Substitutions in a nanobody modelled against a pancrustacean filamin

The target was a filamin from Pancrustacea, possibly a single domain of this actin-crosslinking protein. The site was a face made largely of strands, with some adjoining loops.

Target sequence: MKVYDVTAIKVKNVNNGTVGKPVVFLVETSQAGPGNLEVTVNGGRVPTSAQAQGQHTYAISFTPREAQNHTVELRFNGQDVPGSPFTCKHPFEC

Starting nanobody sequence: EVQLVESGGGLVQAGGSLGLSCSASGLPDEIILDGWYRQAPGKQREFVARIDSDGGTNYADTVKGRFTISRDNAKNTVYLQMNSLKPEDTAVYYCSSFDINGEEYWGQGTLVTVSS

On the target, the site comprised strand residues Lys12, Val14, Asn15, Val24, Leu26, Glu28, Gln51, Gln53, Thr57, Ala59 and Ser61, and loop residues Pro22, Gly54 and Gln55. Numbering ran sequentially along each chain, without an antibody scheme. All structures and binding outcomes were predictions, with no affinity measurements behind them.

Each round made substitutions in the nanobody's binding loops (CDRs) and was compared with the template, the best design up to that point. The first template was the starting nanobody, which could not be placed reliably on the target.

In round 1, Ile100Tyr and Asn101Arg in CDR3 were together expected to hurt binding. Both added bulk, and arginine added positive charge, but the variant's placement was too uncertain for contacts to explain the loss.

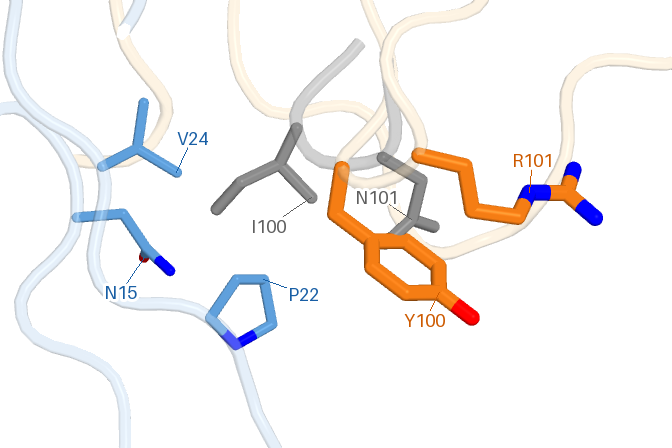
Ile100Tyr and Asn101Arg with target Asn15, Pro22 and Val24; close-ups show old side chains in gray, new ones in orange and target residues in blue. Throughout, dashed lines are the polar contacts of just the one model drawn; the text goes by what most predictions agree on, which may be fewer bonds.

Round 2 combined Ile32Val in CDR1, Ser53Gly in CDR2 and Phe98Arg in CDR3, and was also expected to hurt. It trimmed two side chains and exchanged an aromatic ring for a charge, without yielding a dependable binding mode.

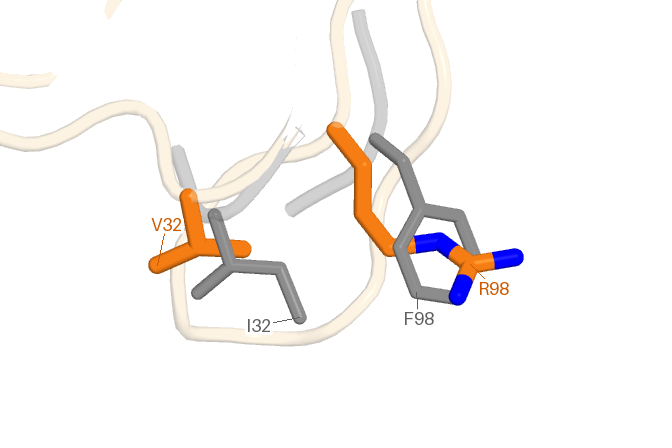
Phe98Arg and Ile32Val, with the old binder overlaid on the new pose and no target residue near enough to draw.

Gly56Ser in CDR2 and Gly102Asn in CDR3, in round 3, were expected to make little difference. The glycines had no assignable contacts, whereas Ser56 hydrogen-bonded to target Lys12 and Asn102 to target Ser61. These bonds brought no clear gain, and neither substitution was kept.

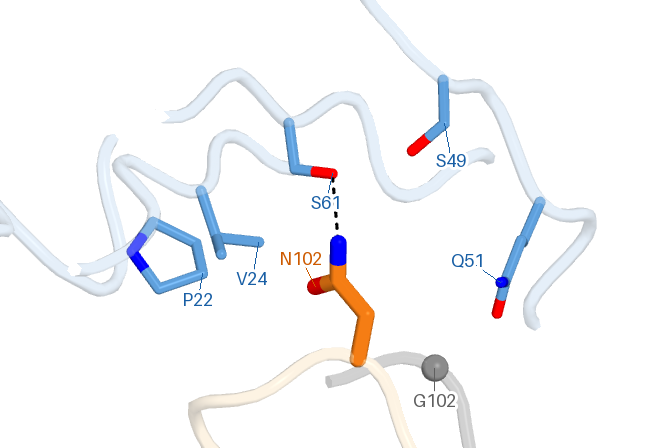
Gly102Asn with target Pro22, Val24, Ser49, Gln51 and Ser61.

For round 4, Asp52Gln in CDR2 with Ile100Leu and Glu104His in CDR3, the prediction was weaker binding. Two negative charges were removed and a hydrophobic side chain reshaped, but no interface could be trusted to show which mattered.

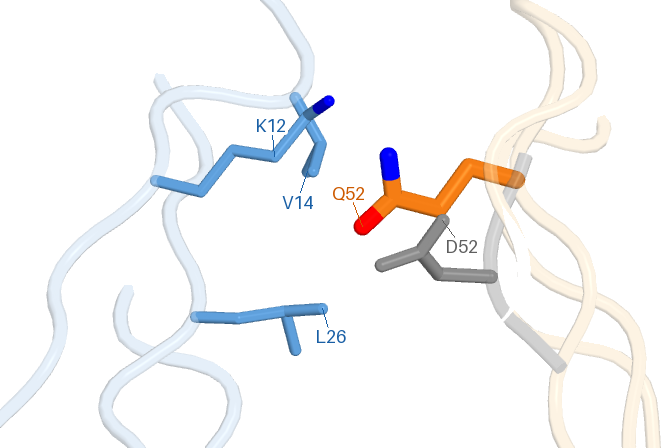
Asp52Gln with target Lys12, Val14 and Leu26.

Pairing Ile32Val with Ile100Tyr in round 5 was expected to hurt. Each had already appeared in an unfavorable combination, though neither had been tested alone, and the docking remained uncertain.

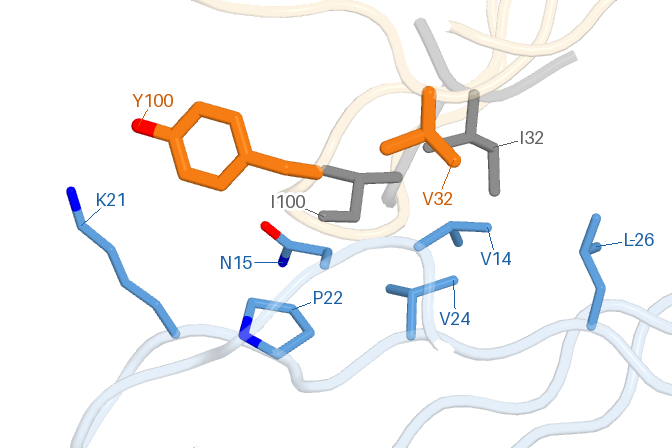
Ile100Tyr and Ile32Val with target Val14, Asn15, Lys21, Pro22, Val24 and Leu26.

Round 6 introduced Leu33Asn in CDR1 and Ile100Val in CDR3, leaving predicted binding about level. Contacts could nevertheless be assigned, unlike in the template. Val100 lay against target Asn15 and made a backbone hydrogen bond with it, while Asn33 only grazed target Gln53. The pair was not retained.

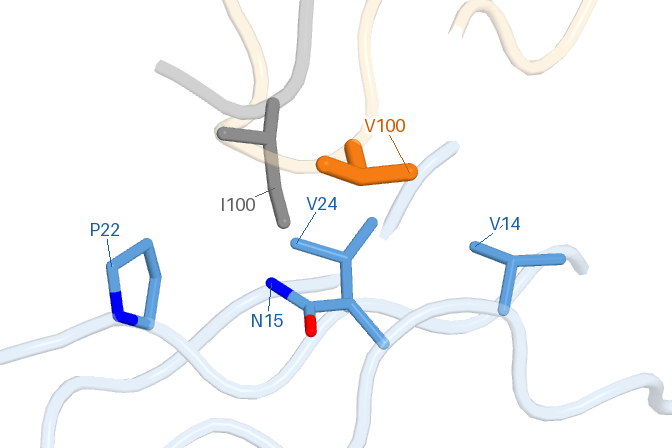
Ile100Val with target Val14, Asn15, Pro22 and Val24.

In round 7, Ile32Val, Asp54Asn in CDR2 and Phe98Leu were expected to hurt as a set. The nanobody lost a methyl group, a negative charge and an aromatic ring, and an unresolved placement left the cause open.

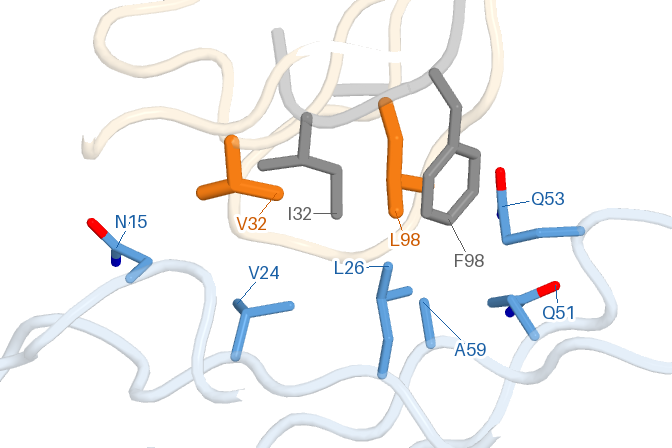
Phe98Leu and Ile32Val with target Asn15, Val24, Leu26, Gln51, Gln53 and Ala59.

Leu33Phe and the CDR2 substitution Arg50Tyr, in round 8, likewise lowered predicted binding. Neither new aromatic ring could be assigned a reliable partner on the target.

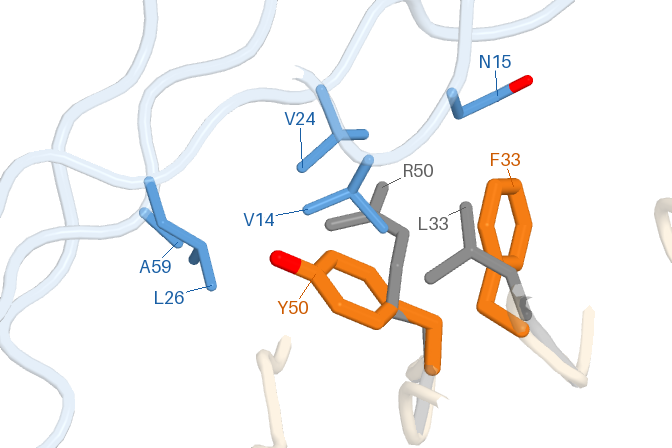
Arg50Tyr and Leu33Phe with target Val14, Asn15, Val24, Leu26 and Ala59, the old binder overlaid on the new pose.

With Gly56Phe and Phe98Tyr in round 9, binding was expected to stay much the same. An added ring in CDR2 and a hydroxyl in CDR3 left the placement unsettled, and both were set aside.

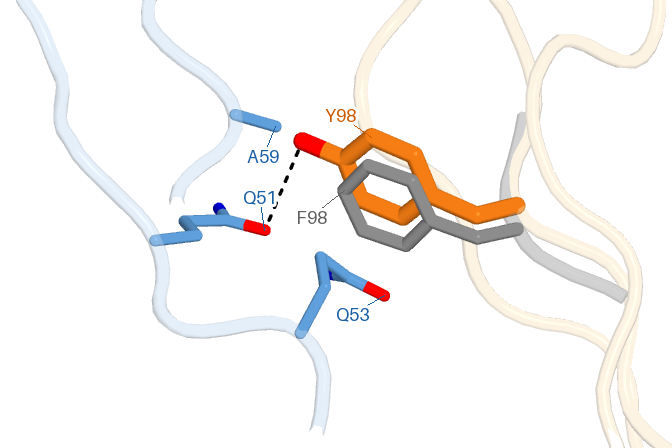
Phe98Tyr with target Gln51, Gln53 and Ala59.

Round 10, Asn58His in CDR2 with Phe98Gln, was expected to hurt. A flexible amide replaced the hydrophobic ring at position 98, but there were no trustworthy contacts to interpret.

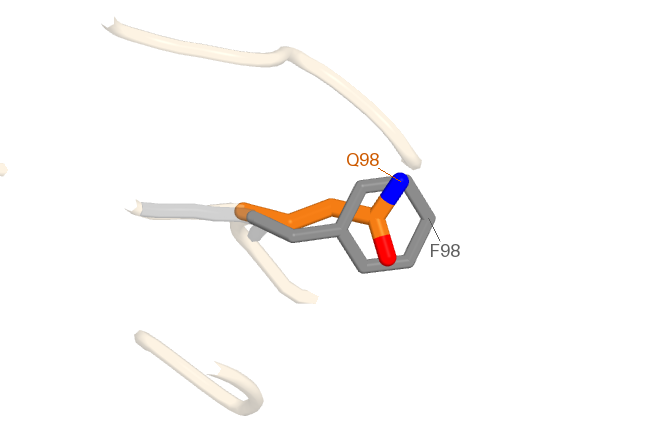
Phe98Gln, with the old binder overlaid on the new pose and no target residue near enough to draw.

Asp52Phe, Asp54Gln and Gly56Trp, made together in round 11, were expected to hurt. They stripped CDR2 of two acids and added two large rings. Lost attraction to target Lys12 was conceivable, although the uncertain model could not establish it.

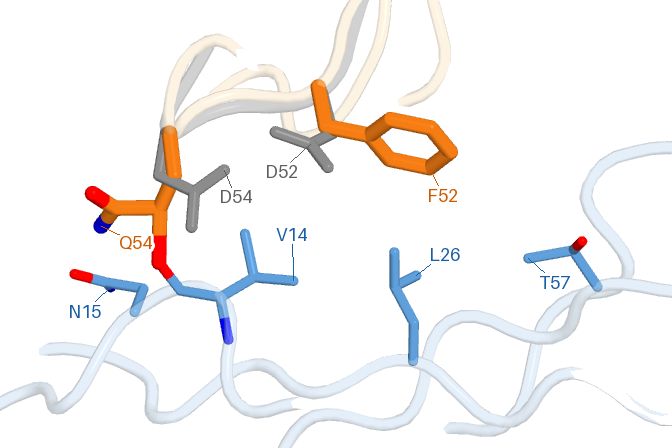
Asp52Phe and Asp54Gln with target Val14, Asn15, Leu26 and Thr57, the old binder overlaid on the new pose.

Round 12 brought Leu33Ala, Gly56Tyr and Phe98Met, again to the detriment of predicted binding. This redistribution of bulk across the three loops produced no credible interface.

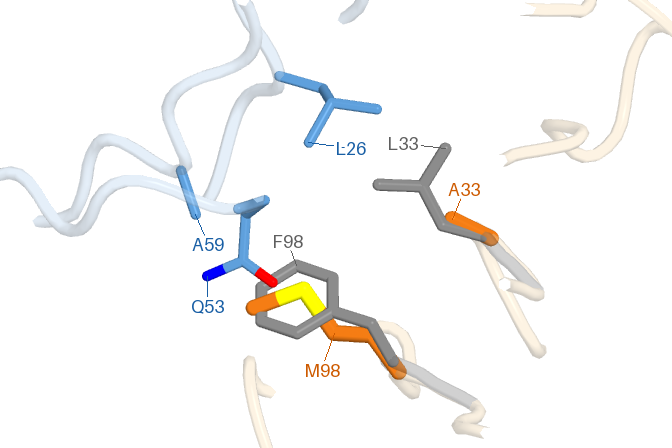
Phe98Met and Leu33Ala with target Leu26, Gln53 and Ala59, the old binder overlaid on the new pose.

In round 13, Arg50Thr and Glu104Asn were expected to hurt. Each exchanged a long charged side chain for a shorter neutral one, and the binding mode stayed undefined. The starting nanobody remained the template.

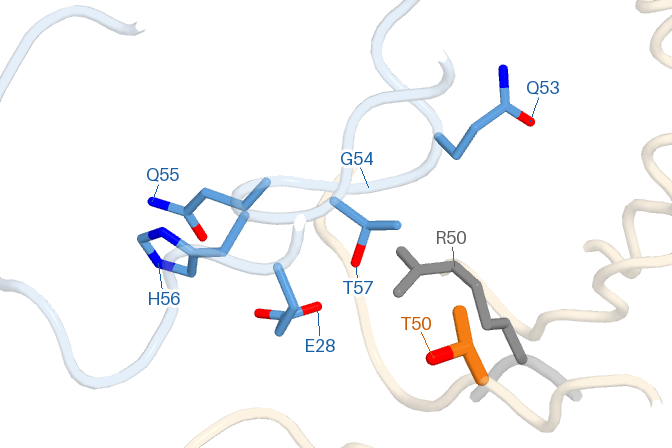
Arg50Thr with target Glu28, Gln53, Gly54, Gln55, His56 and Thr57.

Round 14 joined Ile100Val with Glu104Asn, which was expected to help greatly. Where the template had offered no reliable contacts, Val100 rested on target Asn15 with a backbone hydrogen bond, and Asn104 hydrogen-bonded to target Gln51 and Gln53. An asparagine amide can both donate and accept hydrogen bonds, which suits glutamine partners, so the pair may have anchored CDR3 at separate points on the strands. Neither substitution had helped with its earlier partner, in rounds 6 and 13, and neither could be credited alone. This variant became the template.

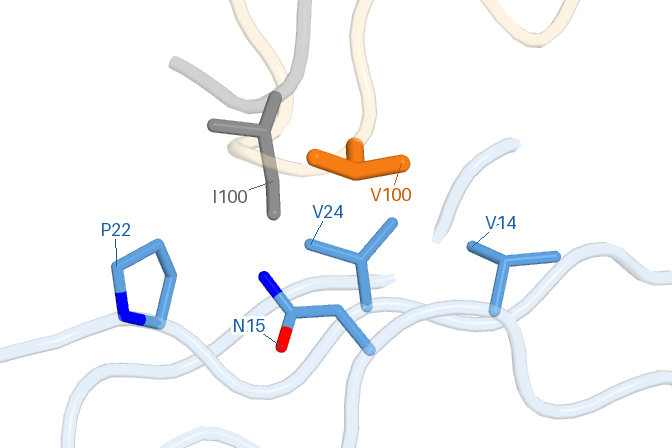
Ile100Val with target Val14, Asn15, Pro22 and Val24.

Pro28Thr in CDR1 and Gly102Val, in round 15, were expected to help, and both were carried forward. Nanobody position 28 made no persistent target contact before or after. Gly102 had only brushed target Val24 and Gln51, whereas Val102 sat against target Pro22, a plausible nonpolar match. Elsewhere, nanobody Ile32 gained contact with target Val24 as Phe98 lost it, and nanobody Asn101 gave up a hydrogen bond to target Asn15. Better hydrophobic fit may have outweighed these losses, though an indirect effect of Thr28 could not be excluded.

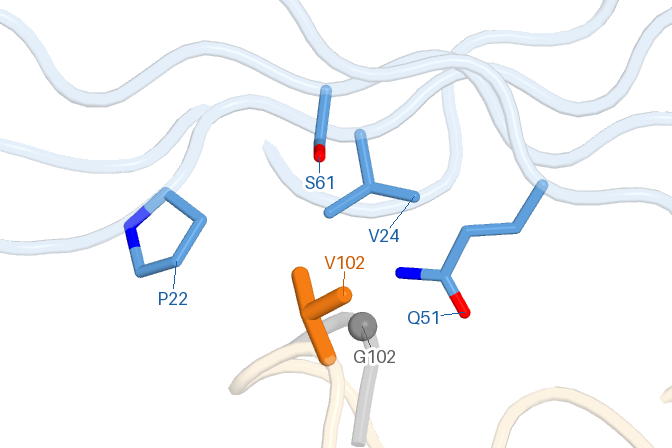
Gly102Val with target Pro22, Val24, Gln51 and Ser61.

For round 16, Gly56Asp and Val100Thr were expected to help further, giving a new template. Gly56 had lacked a stable partner, but Asp56 formed a salt bridge with target Lys12, as nanobody Asp52 now did too. Thr100, similar in shape to valine but polar, stayed against target Asn15 without the backbone hydrogen bond. Nanobody Tyr37 also gained contact with target Gly54, and Arg50 a hydrogen bond to the backbone of target Gln55. Charge pairing around the lysine was a likely contributor, but the two substitutions were not separated.

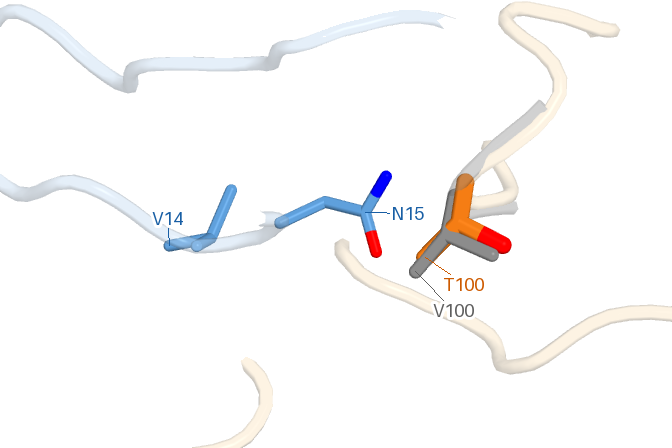
Val100Thr with target Val14 and Asn15.

In round 17, Leu33Met, Arg50Tyr and Asp52Glu were jointly expected to help, and all entered the template. Met33 kept leucine's contacts with target Leu26 and Gln53. Arg50 had made a salt bridge with target Glu28 and hydrogen bonds to the backbone of target Gln53 and Gln55. Tyr50 gave these up and lay against target Gln53 and Gly54, while preserving the contact and hydrogen bond with target Thr57. The longer Glu52 held the salt bridge to target Lys12 and also reached target Leu26, while nanobody Tyr37 lost its packing against target Gly54.

Closer packing may therefore have compensated for the lost polar bonds. Arg50Tyr had been part of the unfavorable pair in round 8, so any benefit from it probably depended on the surrounding residues.

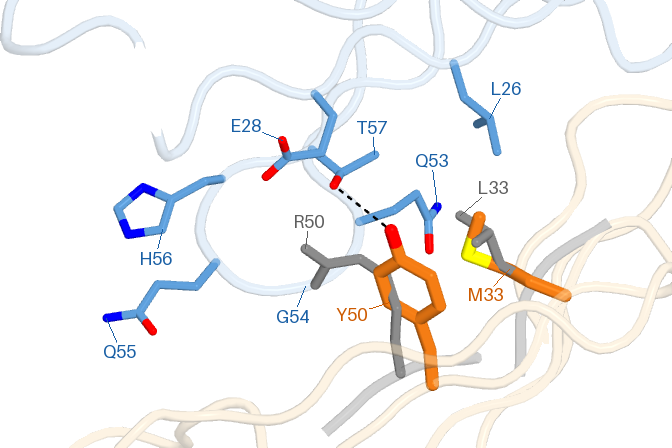
Arg50Tyr and Leu33Met with target Leu26, Glu28, Gln53, Gly54, Gln55, His56 and Thr57.

Met33Leu and Asn104Asp, in round 18, were expected to hurt severely and were discarded. The nanobody docked differently. Position 33 no longer held target Leu26 and Gln53, and Asp104 had only a glancing contact with target Lys12 in place of the hydrogen bonds to target Gln51 and Gln53. Leu33 had served in earlier templates, making the aspartate the likelier cause, though this was not isolated. Like the original glutamate, it carried a negative charge and lacked asparagine's hydrogen-bond donor.

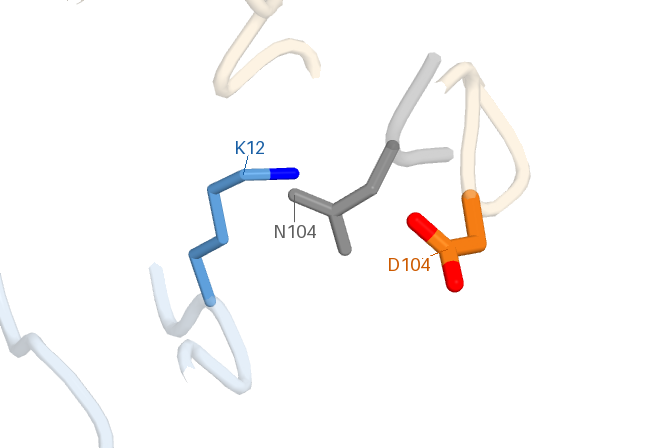
Asn104Asp with target Lys12, the old binder overlaid on the new pose.

Round 19 made Tyr50Asp and Phe98Tyr, which were expected to hurt and left the template unchanged. Tyr98 kept phenylalanine's contacts with target Gln53 and Ala59. The short Asp50, however, scarcely reached target Gln53 and Gly54 and lost the hold on target Thr57, while nanobody Glu52 came close to the like-charged target Glu28. Lost packing at position 50 and charge repulsion were plausible causes.

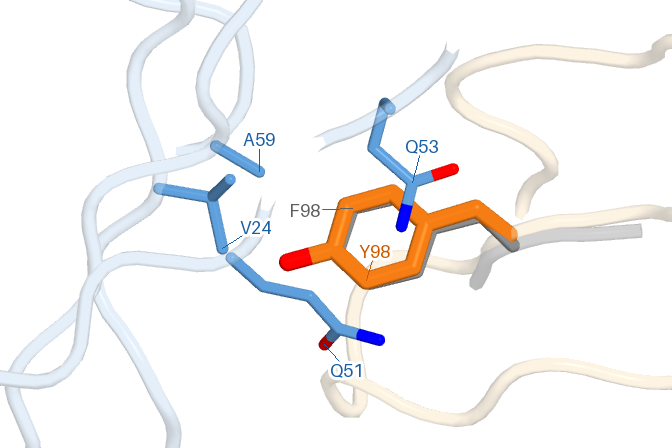
Phe98Tyr with target Val24, Gln51, Gln53 and Ala59.

The best design overall was that of round 17, expected to bind far better than the start and modelled with a confident interface. It differed from the start by Pro28Thr, Leu33Met, Arg50Tyr, Asp52Glu, Gly56Asp, Ile100Thr, Gly102Val and Glu104Asn.

Final nanobody sequence: EVQLVESGGGLVQAGGSLGLSCSASGLTDEIIMDGWYRQAPGKQREFVAYIESDGDTNYADTVKGRFTISRDNAKNTVYLQMNSLKPEDTAVYYCSSFDTNVENYWGQGTLVTVSS

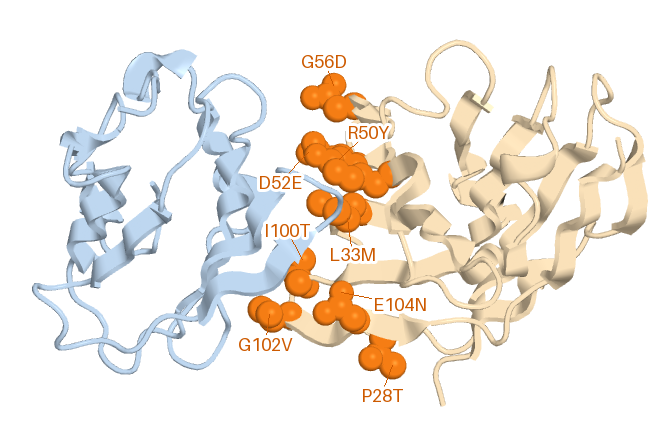
The final complex, with the target pale blue, the binder pale orange and side chains differing from the start as orange spheres.

Taken together, the predictions favored a nonpolar center flanked by specific polar partners. Hydrophobic side chains covered the strands, with nanobody Ile32 on target Val14 and Val24, Met33 on target Leu26 and Gln53, and Phe98 on target Gln53 and Ala59. In CDR2, acids at positions 52, 54 and 56 formed salt bridges with target Lys12, and a long side chain at position 50, finally tyrosine, reached target Gln53 and Thr57. The nanobody framework met the adjoining loop, with Tyr37 hydrogen-bonding to the backbone of target Gly54 and Phe47 against target Gly54 and Gln55. In CDR3, the models favored compact branched residues, Thr100 against target Asn15 and Val102 against target Pro22, and a neutral amide at position 104 for target Gln51 and Gln53.

The predictions argued against an acid at nanobody position 104, a short side chain at 50, tyrosine or leucine at 100, loss of the ring at 98 and removal of the CDR2 acids. Because every substitution was made in combination, these preferences remained inferences about individual positions.